How does a small helical protein hold on to a surface that mixes greasy and aromatic side chains with charges and exposed backbone? This site on the flagellum biosynthesis repressor FlbT asks a binder to cover the nonpolar groups without leaving the polar ones stranded. All structures and binding outcomes here are computed predictions, not measured results.

The target: MALKLTLKPDEKIIVNGCEMRNSSRRHVMIIESHADVVRGHDLLDEGDAATPVSRVYYLIQCVLVRANLRDKLVPVIQKDLATLATIFGGSNLSQIFEAASFVSLSDYYKALRALRPVMRYEAELLTFKVGQAVRDDFDMPAPPAAAPAVSEYAR

The starting binder, 64 residues in three helices: NSPAERRRERIRRRIRAALRRGIVFTAGEILLIRSGLINQGFSPDEVRRIVAALREARRRAARQ

Structure prediction before any mutation:
């Protein structure tokens, strides 16, 4: 049961907690056995961890690849997940609880997977794309040149 | 017509669209939005108006 991975130049991945980086050329890698793979587009650099959810995601990513950080970071991760649970509701809240459960089981791969939808929602929230088509809002009526004064955001 | 002002205008349009569509945010999400607006350079007066509109949408939804 082989997994075939097409890797972009310089793409980073994590395979079973092992951080790897592809060379300057596109390559195909075949993983012969089962592996927990985190693809490059699901990895954060430290500079990308600027929001509450992305910070927790990045900390979990760190303990996934560096077990010696667990004793120091896992308590911080759990405290931060509890804080996130006071912010979000609905399915996001369920995913946060699931991530906290996986962290307590030392299954950091599944914890990352549980948080991805929440991190995506946070990014959409902070760019104000929640619940709409992401292409553009061009087919929305243009705002009037002179918006009503009192409650331009109500309607 | 700076890049920052274009970003703010896009944000205004999206907020109005979200309100027209009846999207309701949690109290915690509204505080995140408030912080995001401040970081994008919205004036304190405009931040207050936006937050008030989001909170009013919550109140209207809760009356159902």
């Amino acid at each position: 049961m082989a997994l075939k991975l097409t890797l972009k130049p310089d793409e980073k991945i994590i395979v079973n907690g092992c951080e790897m980086r592809n060379s300057s050329r596109r390559h195909v890698m075949i993983i012969e056995s089962h592996a927990d793979v985190v693809r490059g587009h699901d990895l954060l650099d430290e500079g990308d961890a600027a929001t509450p959810v992305s910070r927790v995601y990045y900390l979990i990513q760190c303990v996934l690849v560096r077990a010696n950080l667990r004793d120091k970071l896992v308590p911080v991760i759990q405290k931060d997940l509890a804080t996130l649970a006071t912010i979000f509701g609905g399915s996001n809240l369920s995913q946060i609880f699931e991530a906290a459960s996986f962290v307590s089981l030392s299954d950091y791969y599944k914890a990352l997977r549980a948080l991805r939808p929440v991190m995506r929602y946070e990014a959409e929230l902070l760019t104000f794309k929640v619940g709409q088509a992401v292409r553009d809002d061009f087919d929305m009526p243009a705002p009037p040149a002179a918006a009503p004064a009192v409650s331009e955001y109500a309607r | 017509n700076s890049p920052a002002e274009r970003r703010r205008e896009r944000i205004r349009r999206r907020i109005r669209a979200a309100l027209r569509r009846g999207i309701v945010f949690t109290a915690g999400e509204i505080l995140l939005i408030r912080s995001g607006l401040i970081n994008q350079g919205f004036s304190p007066d405009e931040v207050r108006r936006i937050v008030a509109a989001l909170r009013e949408a919550r109140r209207r939804a809760a009356r159902q």

Every mutation is in the binder. Each mutant is built from and compared with the working design, the best so far, which changes only when a mutant ranks better.

## Positions 16 and 33

What happens with phenylalanine in place of Arg16 and valine in place of Ile33? The mutant ranks far worse, and the model cannot place it reliably. Arg16 only grazes the target's Tyr153, while Ile33 rests on its Leu125. The shorter valine may loosen that contact, though either mutation could be responsible.

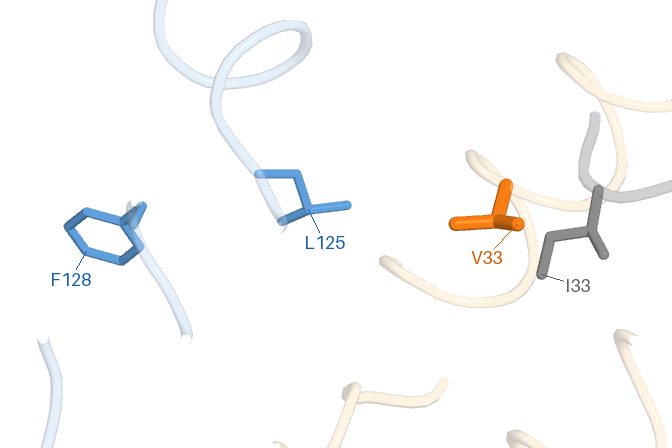
Valine in place of Ile33 near Leu125 and Phe128, with the old side chain gray, the new one orange and target residues blue. The close-ups each come from a single predicted structure, whose polar contacts are dashed; the discussion ignores those that don't recur across predictions.

## Positions 12 and 28

How about alanine in place of Arg12 and methionine in place of Gly28? The pair is computed to be highly unfavorable, with no dependable pose. The original residues just brush the target's Tyr153 and Ile87, respectively. Methionine may need room that glycine leaves free.

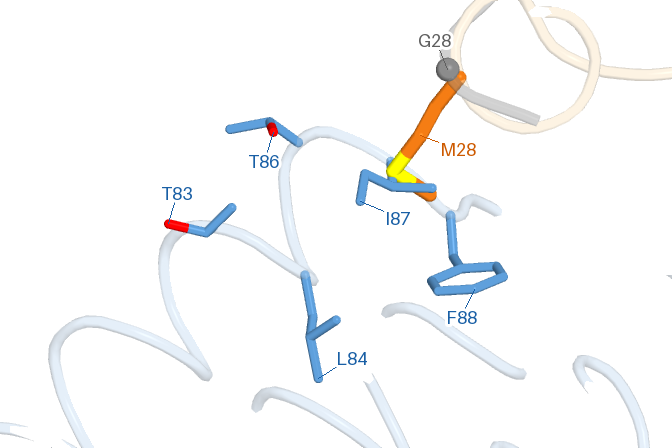
Methionine in place of Gly28, near target Ile87 and Phe88.

## Positions 29 and 32

What do alanine in place of Glu29 and isoleucine in place of Leu32 do? They are expected to reduce affinity sharply, and the binding mode becomes uncertain. Both original side chains lie against the target's Phe88 and Leu125, and Glu29 hydrogen-bonds to its Tyr121. Alanine cannot make that bond, and isoleucine branches closer to the backbone than leucine.

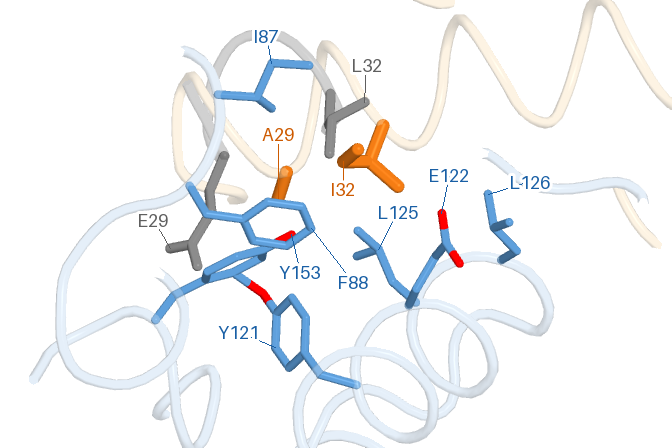
Alanine in place of Glu29 and isoleucine in place of Leu32, near target Phe88, Tyr121 and Leu125.

## Positions 14 and 55

How does isoleucine in place of Arg14 fare with alanine in place of Arg55? It ranks much worse, without a trustworthy pose. Arg14 lies on the target's Phe128 and hydrogen-bonds to the backbone of its Thr127, which an isoleucine side chain cannot do. Arg55 has no lasting target contact.

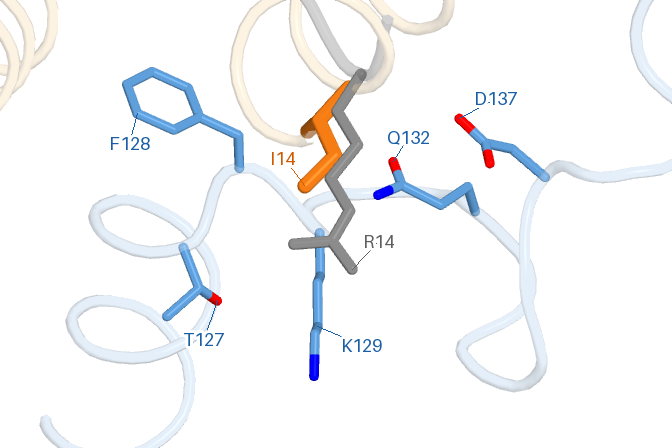
Isoleucine in place of Arg14, near target Thr127 and Phe128.

## Positions 26 and 29

What about two rings, tyrosine in place of Thr26 and phenylalanine in place of Glu29? They are computed to be strongly unfavorable, and no clear pose emerges. Thr26 hydrogen-bonds to the backbone of the target's Ile87, and Glu29 to its Tyr121. The rings may crowd this patch while giving up those bonds.

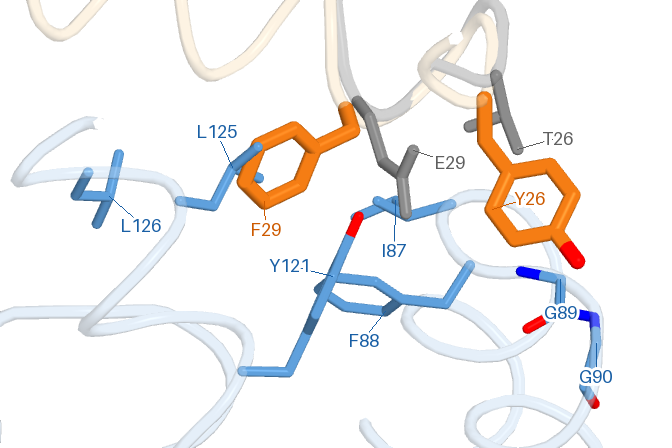
Tyrosine in place of Thr26 and phenylalanine in place of Glu29, near target Ile87, Phe88 and Tyr121.

## Positions 17 and 23

What follows from asparagine in place of Ala17 and valine in place of Ile23? The ranking is essentially unchanged. Position 17 makes no steady contact either way, and valine gives up only a glancing touch on the target's Val130 and Gly131. The binder's Leu32 also leaves the target's Ile87, at little apparent cost.

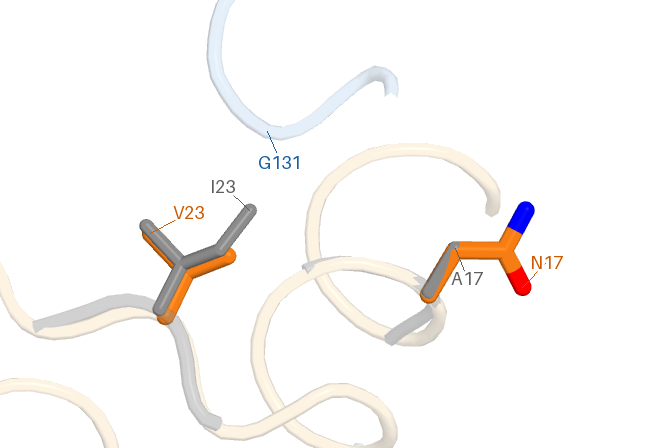
Asparagine in place of Ala17 and valine in place of Ile23, with target Gly131.

## Positions 28 and 37

How do aspartate in place of Gly28 and histidine in place of Leu37 perform? They rank far worse and leave the pose unresolved. Gly28 skims the target's Ile87, and Leu37 leans on its Phe128. Polar groups may be costly beside these nonpolar partners, or position 28 may again be too cramped.

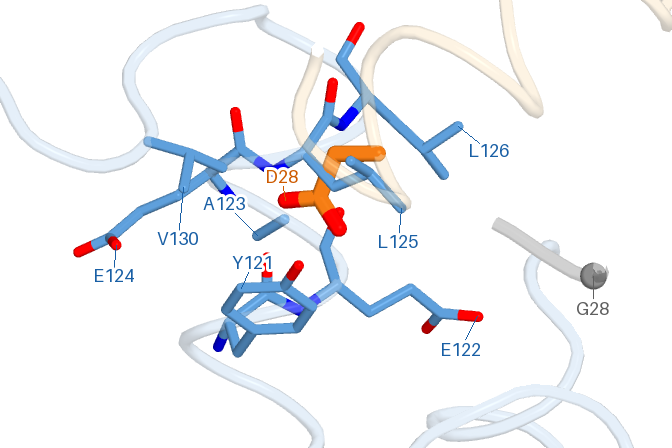
Aspartate in place of Gly28, with target Tyr121, Glu122 and Leu125.

## Positions 29 and 49

What comes of arginine in place of Glu29 and alanine in place of Arg49? A large reduction in affinity is expected, with no reliable placement. Arg49 has no steady target partner here, so suspicion falls on position 29, where a longer, positive side chain replaces the carboxylate bonded to the target's Tyr121.

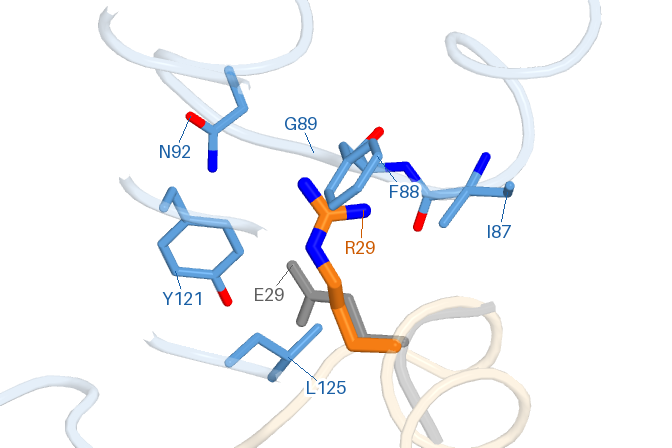
Arginine in place of Glu29, near target Phe88, Tyr121 and Leu125.

## Positions 1 and 14

What is the effect of serine in place of Asn1 and glutamate in place of Arg14? The mutant ranks better and becomes the working design. Glu14 still lies on the target's Phe128 but lacks the bond to its Thr127. The binder shifts, and its Arg49 gains a salt bridge with the target's Glu152. Position 1 makes no steady contact, so glutamate is the likelier contributor, perhaps by easing repulsion in an arginine-rich helix.

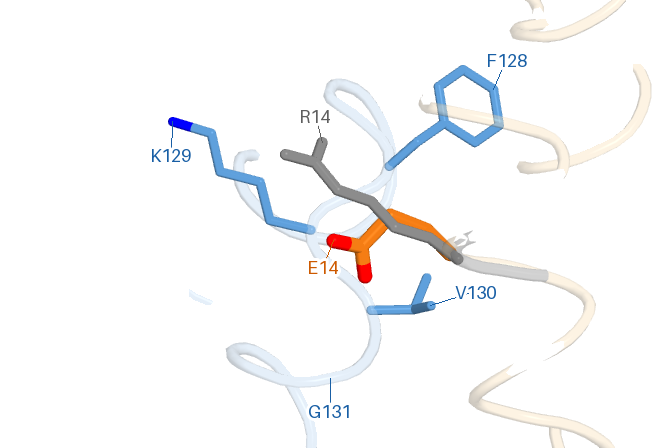
Glutamate in place of Arg14, near target Phe128 and Lys129.

## Positions 14 and 29

How does the binder take isoleucine in place of Glu14 and threonine in place of Glu29? The combination is computed to be very unfavorable, with no convincing pose. Both glutamates lie along target rings, Phe128 and Tyr121 respectively. Threonine can hydrogen-bond but is probably too short to stand in for Glu29.

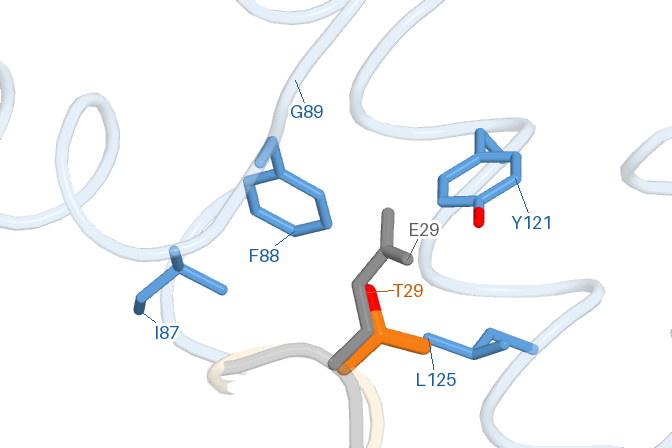
Threonine in place of Glu29, near target Phe88, Tyr121 and Leu125.

## Positions 14 and 46

What about leucine in place of Glu14 and lysine in place of Glu46? This mutant ranks far worse and cannot be positioned with confidence. Glu14 sits on the target's Phe128, while Glu46 now only grazes its Tyr153. Leucine could suit a ring, so contacts explain little; the added net positive charge may matter.

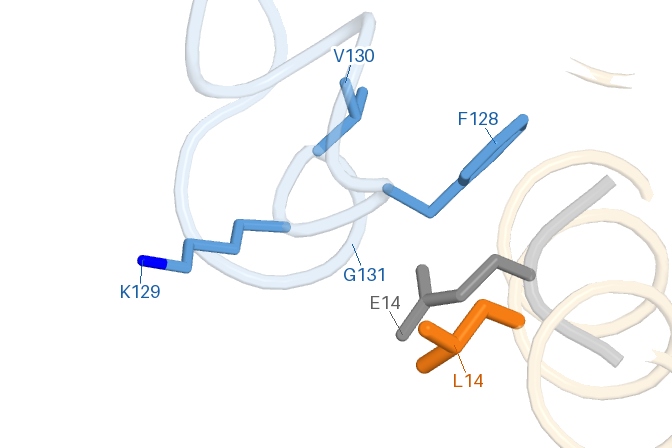
Leucine in place of Glu14, near target Phe128 and Lys129.

## Positions 20 and 49

What do leucine in place of Arg20 and phenylalanine in place of Arg49 bring? They are expected to enhance affinity, and both enter the working design. Leu20 merely brushes the target's Met140, and Phe49 trades the salt bridge for a light touch on its Glu152. The benefit may lie in a shifted pose: the binder's Arg10 bonds to the backbone of the target's Phe128, and its Ile15 and Phe25 settle on that ring. Meanwhile the binder's Arg12 and Arg16 leave the target's Tyr153, and Leu32 leaves its Ile87.

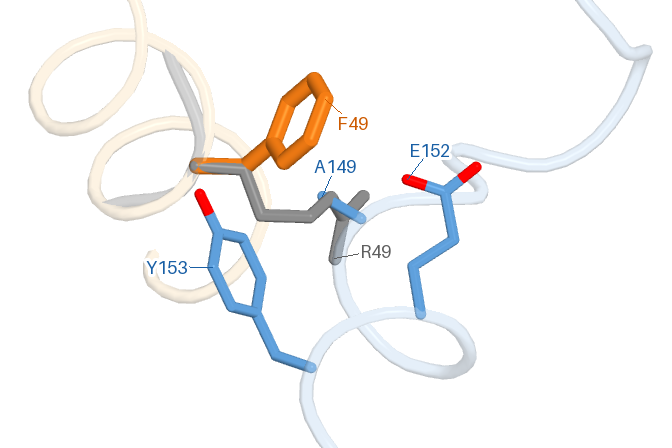
Phenylalanine in place of Arg49, near target Glu152 and Tyr153.

## Positions 14 and 49

What if two arginines return, arginine in place of Glu14 and arginine in place of Phe49? The mutant ranks worse. Arg14 still covers the target's Phe128, but Arg49 finds no steady partner. As the pose moves, the binder's Ile50 gains the target's Tyr153, while Arg10 loses its bonds to the target backbone at Thr127 and Phe128. Glu14, one helical turn away, may help hold Arg10 in position.

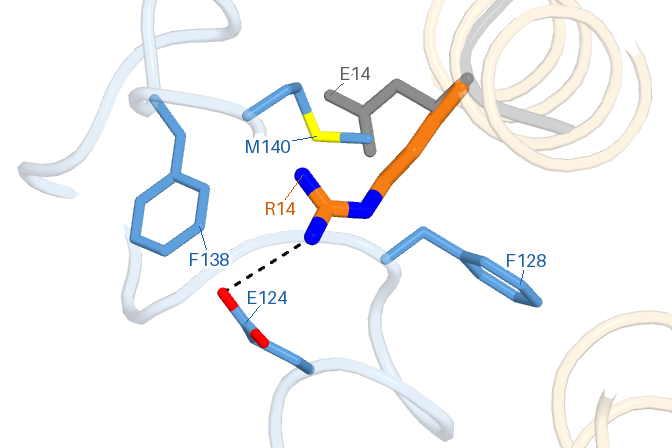
Arginine in place of Glu14, with target Glu124 and Phe128.

## Positions 15 and 20

How do valine in place of Ile15 and arginine in place of Leu20 compare? They are computed to be favorable and are carried forward. Val15 touches the target's Tyr153 as well as its Phe128, while Arg20 only skims its Pro143 and Arg155. The smaller valine may let the binder reseat itself, since Arg16 and Ile50 also come to rest on the target's Tyr153.

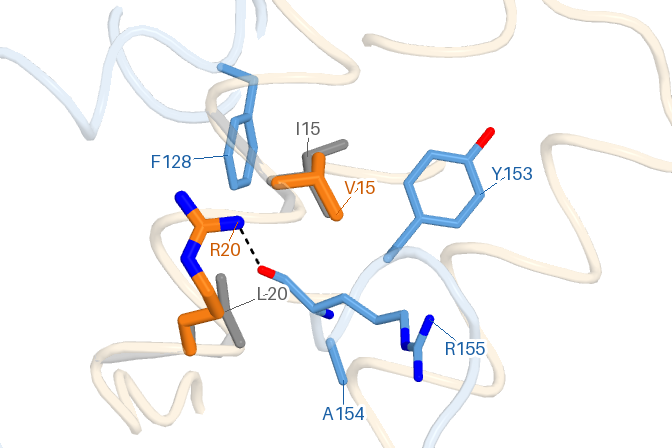
Valine in place of Ile15 and arginine in place of Leu20, near target Phe128, Tyr153 and Arg155.

## Positions 20 and 49 again

What happens with glutamate in place of Arg20 and glutamate in place of Phe49? The mutant ranks about level, so the working design stays. The pose shifts and neither glutamate holds a target contact, although Phe49 had come to lie on the target's Glu152 and Tyr153. That packing appears dispensable.

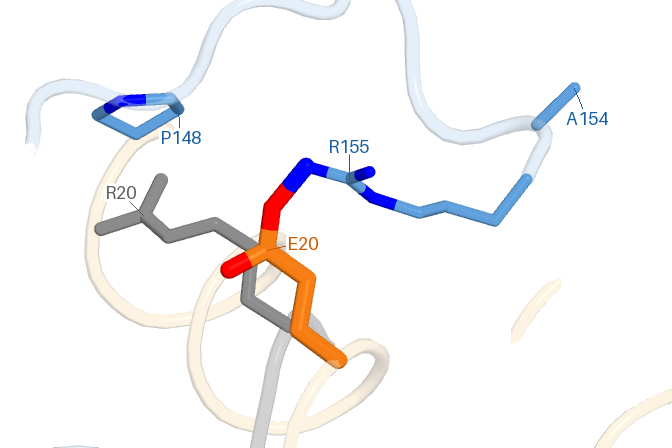
Glutamate in place of Arg20, near target Ala154 and Arg155.

## Positions 16 and 36

What results from glutamate in place of Arg16 and threonine in place of Gly36? Affinity is expected to fall steeply, and the pose is uncertain. Arg16 rests on the target's Tyr153, and Gly36 just touches its Leu126. Glutamate may be repelled by the target's Glu152, or threonine may not fit.

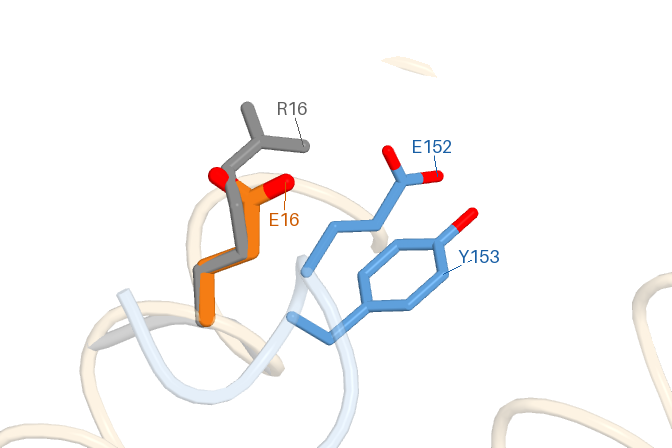
Glutamate in place of Arg16, near target Glu152 and Tyr153.

## Positions 14 and 21

How does isoleucine in place of Glu14 do with serine in place of Arg21? It ranks far worse. In a shifted pose, Ile14 moves from the target's Phe128 to its Val130 and Val134, and Ser21 loses arginine's contact with that Val134. The binder's Gln40 gains the target's Thr127, but Arg10 loses both backbone bonds and its contact with the target's Lys129. The new nonpolar contacts apparently cannot compensate.

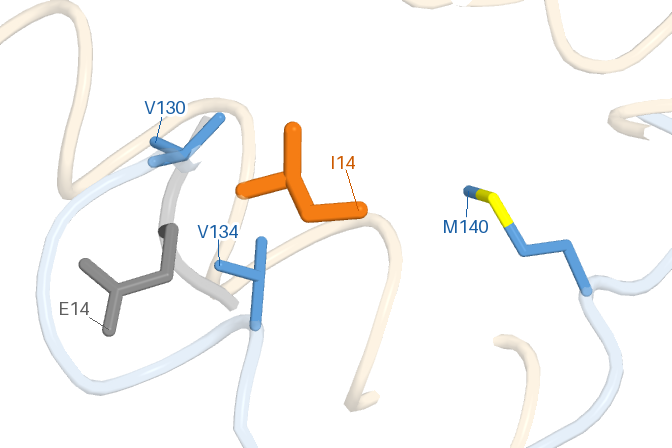
Isoleucine in place of Glu14, near target Val130 and Val134.

## What the target wants

The best design ranks far better than the start and has a confidently predicted interface. It carries serine in place of Asn1, glutamate in place of Arg14, valine in place of Ile15 and phenylalanine in place of Arg49.

Its sequence: SSPAERRRERIRREVRAALRRGIVFTAGEILLIRSGLINQGFSPDEVRFIVAALREARRRAARQ

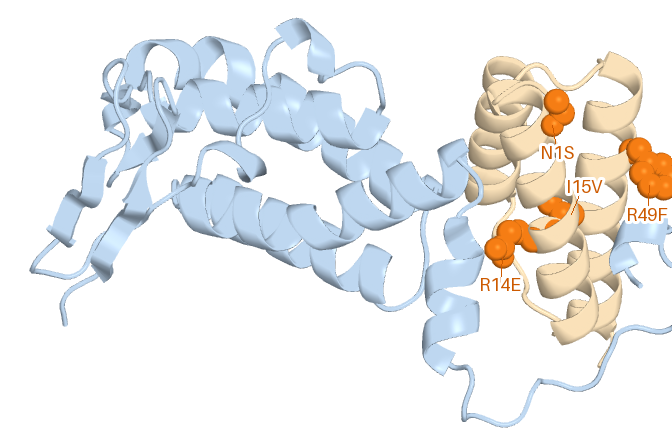
The whole final complex, with the target pale blue, the binder pale orange and side chains that differ from the start as orange spheres.

Because mutations come in pairs, single-position preferences remain inferences. The predictions favor nonpolar cover for the target's Phe88, Leu125 and Phe128, supplied by the binder's Ile11, Val15, Ala18, Phe25, Leu32 and Ile33. Small, nonpolar Val15 also reaches the target's Tyr153, which is flanked by the binder's Arg12, Arg16, Leu19 and Ile50 and hydrogen-bonded to its Glu46.

They also favor well-placed polar groups on the binder: Glu29 for the target's Tyr121, Thr26 for the backbone of its Ile87, and Arg10 for the backbone of its Thr127 and Phe128. At binder position 14, glutamate fares best. Positions 17, 20, 23 and 49 look more forgiving. The changes to avoid, by these predictions, are replacing Glu29 or Arg16, putting isoleucine or leucine at 14, and adding side chains at Gly28 or Gly36.